A nanobody against the bacterial protein NIF3

The surface this nanobody covers on NIF3 (NGG1p interacting factor) is mostly loops, flanked by helical residues and the edge of a strand. All structures here are model-generated, and their effects on binding are predicted, not measured.

The target sequence: MYKIYFFVPETHVENVKNAMFANGAGQIGNYSCCAWQTIGEGQFMPLKSSNPFIGEQNKLEKVPEYKVEMLCSEQNIHEVIKALKTSHPYEEPAFEVVRLENF

The starting nanobody: EVQLQESGGGLVQAGGSLRLSCAASGRTGGLTLMGWFRQAPGKEREFVAEIRLGSGNTYYADSVKGRFTISRDNAKNTVYLQMNSLKPEDTAVYYCAALRGKYIGRWYWGQGTQVTVSS

The predicted pose of the binder on its target:
Amino acid sequence: MYKIYFFVPETHVENVKNAMFANGAGQIGNYSCCAWQTIGEGQFMPLKSSNPFIGEQNKLEKVPEYKVEMLCSEQNIHEVIKALKTSHPYEEPAFEVVRLENF
Amino acid sequence: EVQLQESGGGLVQAGGSLRLSCAASGRTGGLTLMGWFRQAPGKEREFVAEIRLGSGNTYYADSVKGRFTISRDNAKNTVYLQMNSLKPEDTAVYYCAALRGKYIGRWYWGQGTQVTVSS
């Protein structure tokens, strides 16, 4: 069992969740569409070589975004990640996958 | 900053067609994606369609798949939304949106154009 979490702007949070659910994410017992999310603030500092460039070189930028978490089986994880990448507005979305211990 | 100007809205009978345009001007460098959202009275703004400006890949909300087509003219920094087989539930203000950024980004919005579909 994996936990996957990712970061997404408000414009796409529902679309990305639905694409992942359609590929088997968020299934827990007799419940589907299981997720948790919170609004937060992402930050970055553009460097000289950044492309596309936002803001000013070497100036800290902050933007609102959602952090979203869901569970996903080992059988479904590859198709779920594909769905995340296809539906996400960013070309290289930030996401992580964590293996859960069984207790 | 980026300025977005929508055009092409109007009144159309159910089953008809409209073509929306969105022209981007100003500081357009670094735009990675453009798309359309819509908002009906008393409802939240919802995603309609988008196109990645680099690859040309498109993505659609389920409610418009097969009826709407997004396209672009890179020479004019313009995207289009061809809306076919229009239904009364497509009635909304349509907003153009643009994203600047690849890993994390900032959204820019147009002022919207009204689409009204009568039965």

Numbering runs sequentially along each chain, with no antibody scheme. Mutations are always in the nanobody, and each variant is built on and compared with the working design, the best one so far.

We begin in CDR3 with Y103A, where the tyrosine rests against the target's Glu92. With this mutation, predicted binding improves, and we keep it. Alanine still touches Glu92, while the nanobody's Lys102 trades its salt bridge to that residue for a backbone hydrogen bond. The ring seems dispensable, and removing it may let the main chains pair more closely.

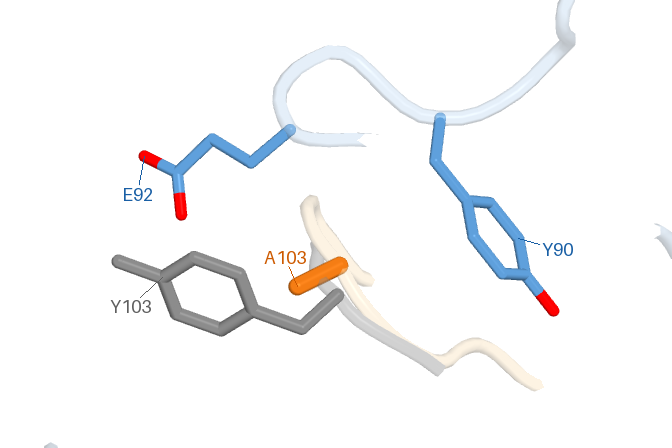
Y103A beside target Tyr90 and Glu92, with the old side chain gray, the new one orange and target residues blue. Dashes in these pictures mark polar contacts in a single prediction; a bond that most other predictions lack is treated as absent in the text.

Next come R52N, R100F and I104F together. Arg52 in CDR2 hydrogen-bonds to the backbone of target His88 and Pro89, Arg100 has no steady partner, and Ile104 lies against target Phe44. The combination is likely very detrimental to binding, and no reliable pose emerges. Asparagine may be too short to replace the arginine, but the mutations cannot be judged separately.

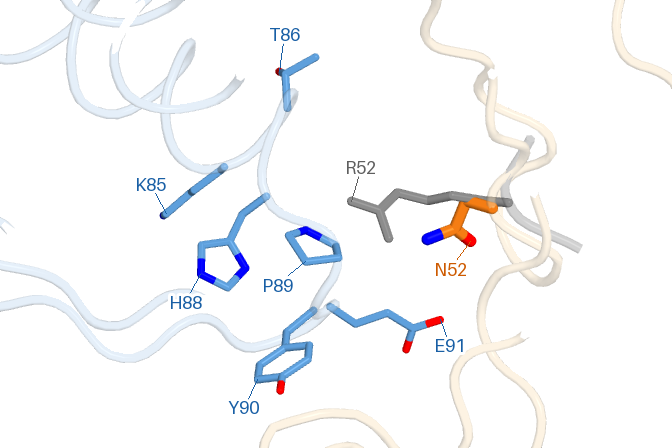
R52N with target Lys85, Thr86, His88, Pro89, Tyr90 and Glu91.

K102V changes a lysine that lies along target Glu91 and pairs, backbone to backbone, with Glu91 and Glu92. This variant is predicted to bind less strongly, and its placement is uncertain. Valine lacks both the reach and the positive charge that probably suit this acidic patch.

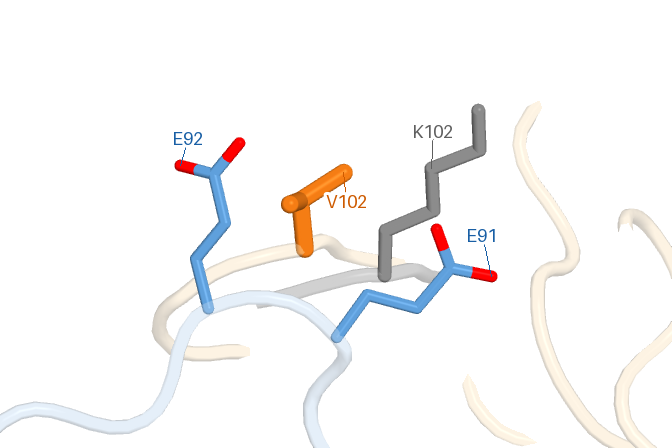
K102V with target Glu91 and Glu92.

A103G removes the methyl group touching target Glu92. The predicted verdict is essentially no change, so alanine stays. Glycine only grazes Tyr90 and Glu92, while the nanobody's Lys102 now leans on Glu92. The side chain at 103 apparently contributes little.

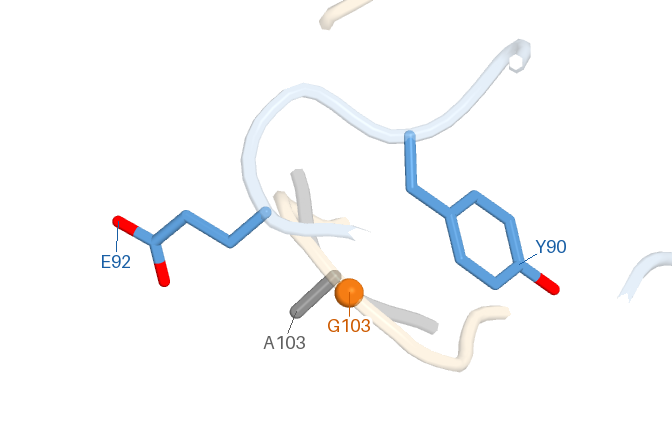
A103G with target Tyr90 and Glu92.

G105R replaces a CDR3 glycine that brushes target Ile54 and Tyr90. Relative to the working design, it is expected to be strongly detrimental. The complex has no dependable model, and I suspect a long, charged side chain is hard to accommodate where the loop runs so near the target.

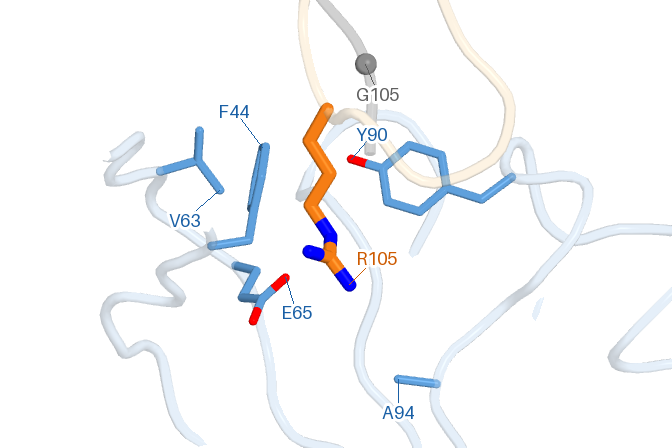
G105R with target Phe44, Val63, Glu65, Tyr90 and Ala94.

E50I, Y59G and L99M arrive together. Glu50 hydrogen-bonds to target His12, Tyr59 covers Asn15 and Ser87, and Leu99 sits on Pro89 and Tyr90. The variant is predicted to bind far less strongly, with no trustworthy pose. Isoleucine cannot make that side-chain hydrogen bond, though any of the changes could be responsible.

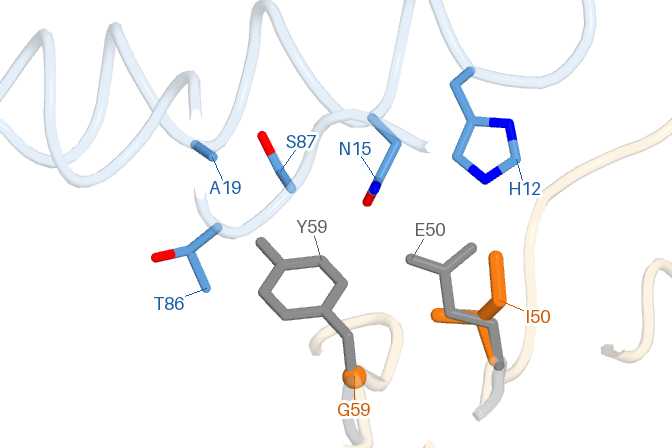
Y59G and E50I laid onto the earlier pose, with target His12, Asn15, Ala19, Thr86 and Ser87.

G30V alters a CDR1 glycine with no steady target contact. Introducing it sharply impairs predicted binding and leaves the docking unresolved. Contacts do not explain this; perhaps the loop needs a backbone shape that valine resists.

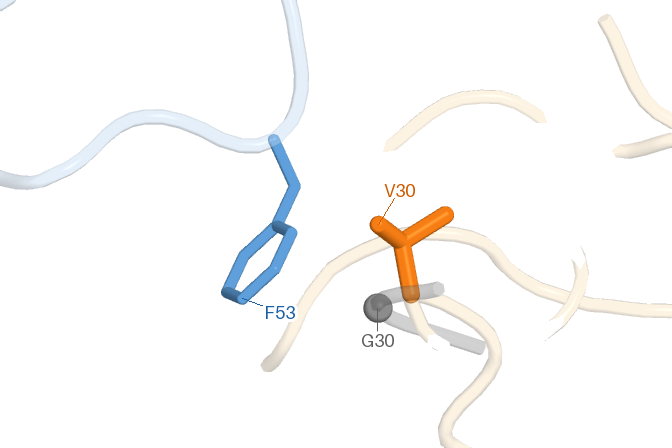
G30V laid onto the earlier pose, with target Phe53.

G54R alters another glycine without a steady partner, this one in CDR2. It is likely beneficial for binding and joins the working design. The arginine lies against target Glu91 and forms a salt bridge, the probable source of the gain. Nearby, the nanobody's Arg52 lets go of the Pro89 backbone and picks up those of Thr86 and Ser87.

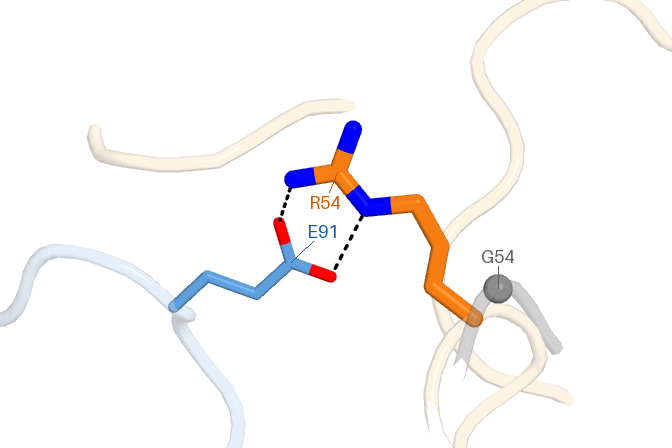
G54R with target Glu91.

Y59N replaces a CDR2 tyrosine that now rests on target Thr86. The variant is predicted to bind about as strongly as the working design and is not retained. Asparagine hydrogen-bonds to the Thr86 backbone, which in this setting may simply offset the lost ring contact.

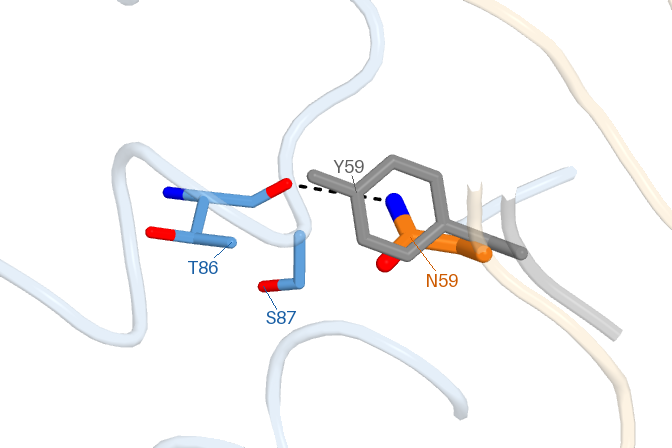
Y59N with target Thr86 and Ser87.

R54K swaps the arginine bridging to target Glu91 for another cation. The computed verdict is impairment. Lysine hardly reaches Glu91, and the nanobody's Arg52 and Tyr59 lose Thr86. Charge alone seems insufficient; arginine's longer reach and broad guanidinium group probably matter.

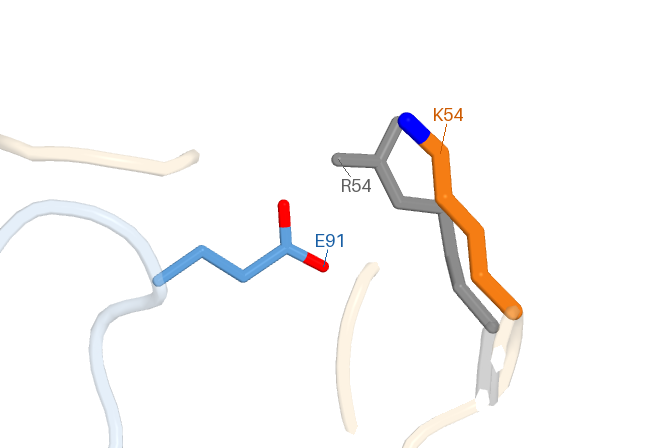
R54K with target Glu91.

Y59T again removes the ring resting on target Thr86. It is likely neutral for binding, and tyrosine stays. Threonine finds no steady partner, which suggests the ring contributes little here.

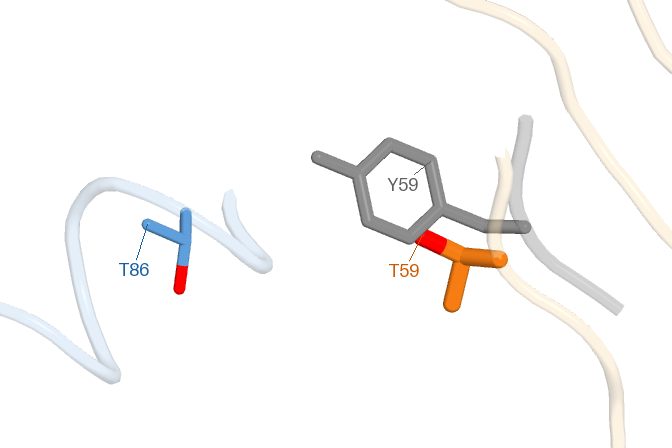
Y59T with target Thr86.

G101W replaces a CDR3 glycine in glancing contact with target Pro52 and Ile54. Predicted binding is far weaker, and the nanobody cannot be placed with confidence. An indole may crowd that target loop or distort CDR3 itself.

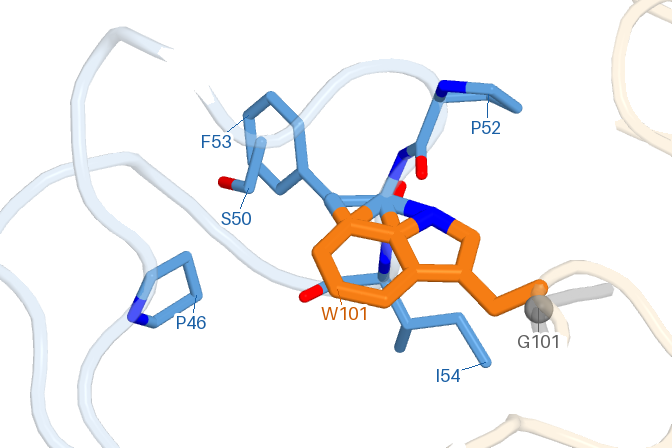
G101W with target Pro46, Ser50, Pro52, Phe53 and Ile54.

E50Q, S55N and W107F form the next variant. Glu50 touches and hydrogen-bonds to target His12, Ser55 has no steady contact, and Trp107 in CDR3 covers Pro9, Thr11, His12 and Pro89. Together they improve predicted binding, and all are carried forward. Gln50 keeps the His12 bond and adds one to the Ser87 backbone, plausibly because an amide can donate as well as accept. Asn55 stays free, Phe107 retains the tryptophan's partners, and framework Phe37 and Phe47 now reach His12. The smaller ring may permit a closer fit, but credit belongs to the set.

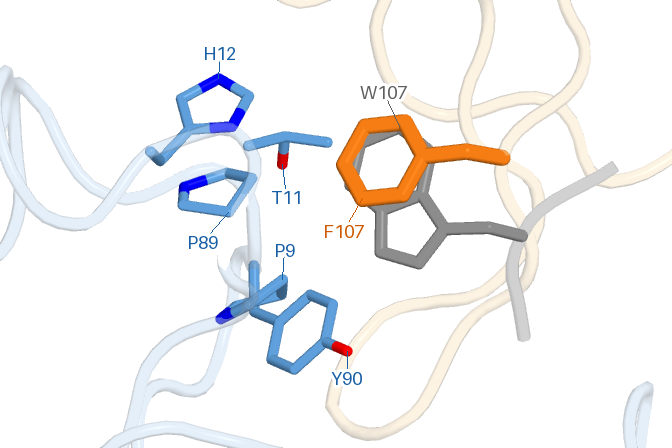
W107F with target Pro9, Thr11, His12, Pro89 and Tyr90.

Y59N returns on this new background, where the tyrosine lies over target Asn15, Ala19 and Ser87. It is likely beneficial, and we adopt it. Asparagine hydrogen-bonds to Asn15 and stays against Ser87. The preceding mutations have presumably brought a better partner within reach, so a once neutral substitution now helps.

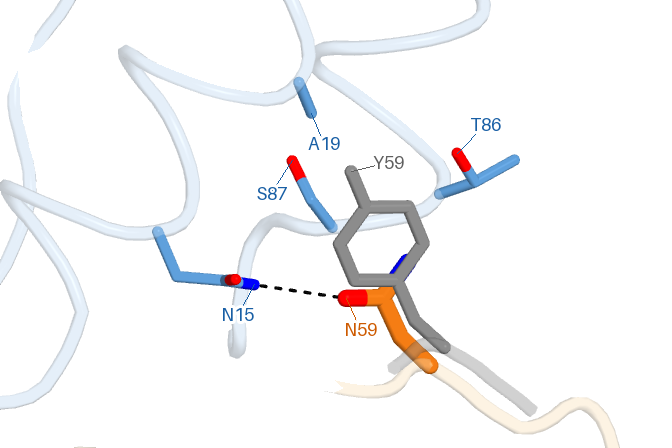
Y59N with target Asn15, Ala19, Thr86 and Ser87.

T32N, L33I and Q50E come together. In CDR1, Thr32 touches target Glu91 and Leu33 touches Pro89, while Gln50 bonds to His12 and the Ser87 backbone. The variant is predicted to bind much less strongly. Both CDR1 contacts survive, but Glu50 holds only His12, and the framework phenylalanines lose that histidine. This fits a preference for glutamine at 50, although the CDR1 changes may share the blame.

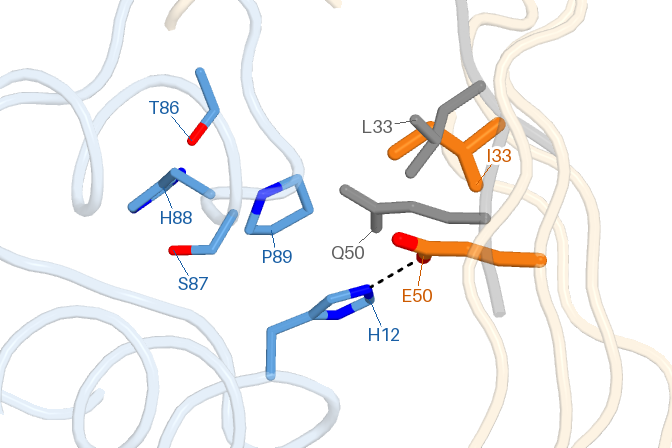
Q50E and L33I with target His12, Thr86, Ser87, His88 and Pro89.

R54K, N59Q and G105N change the arginine bridging to target Glu91, the asparagine bonded to Asn15, and a glycine whose backbone bonds to Tyr90. The predicted verdict is severe impairment. Lys54 again only skims Glu91, and Gln59 touches Thr86 and Ser87 but misses Asn15. Asn105 keeps the backbone bond and leans on Tyr90, so a side chain can fit there. The lost polar links are plausible causes, though only R54K has been tested alone.

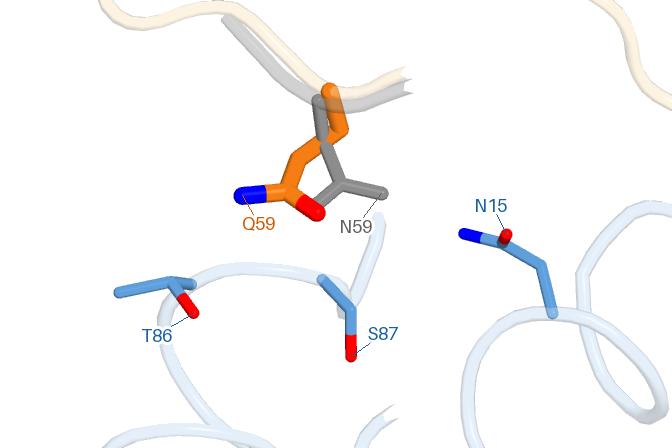
N59Q with target Asn15, Thr86 and Ser87.

The best design overall carries E50Q, G54R, S55N, Y59N, Y103A and W107F. It has a confidently modelled interface and is predicted to bind far better than the start.

Its sequence: EVQLQESGGGLVQAGGSLRLSCAASGRTGGLTLMGWFRQAPGKEREFVAQIRLRNGNTNYADSVKGRFTISRDNAKNTVYLQMNSLKPEDTAVYYCAALRGKAIGRFYWGQGTQVTVSS

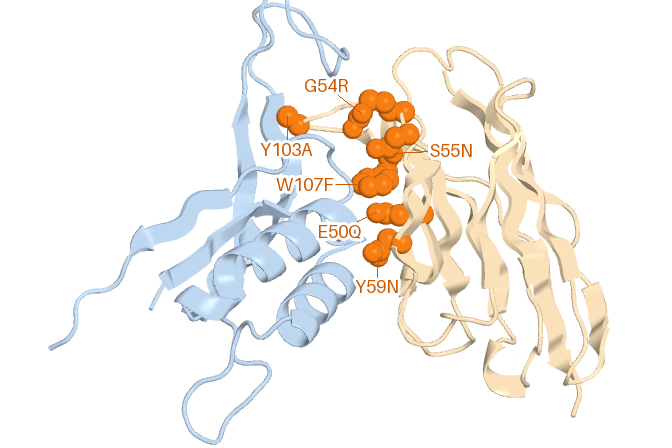
The final complex, with the target pale blue, the nanobody pale orange and side chains that differ from the start as orange spheres.

The predictions favor a binder that meets the target's stretch from Ser87 to Glu92 with well-placed polar groups. Arg52 bonds to the backbone of His88 and Pro89, the main chain at 102 pairs with Glu91 and Glu92, and that at 105 bonds to Tyr90. Target Glu91 prefers arginine at 54 over lysine or glycine. Glutamine at 50 serves His12 and Ser87, and in that company asparagine at 59 reaches Asn15. Around these links, the nanobody's Leu33 and Leu99 cover Pro89, Ile104 meets Phe44, and the aromatic residues at 37, 47, 107 and 109 enclose Thr11 and His12. The support for Gln50 and Phe107 comes only from combined mutations, and several of the other contacts were never tested alone.

The predictions also favor a small residue at 103 and lysine over valine at 102. They argue against putting bulk on the glycines at 30, 101 and 105, however little those residues appear to touch.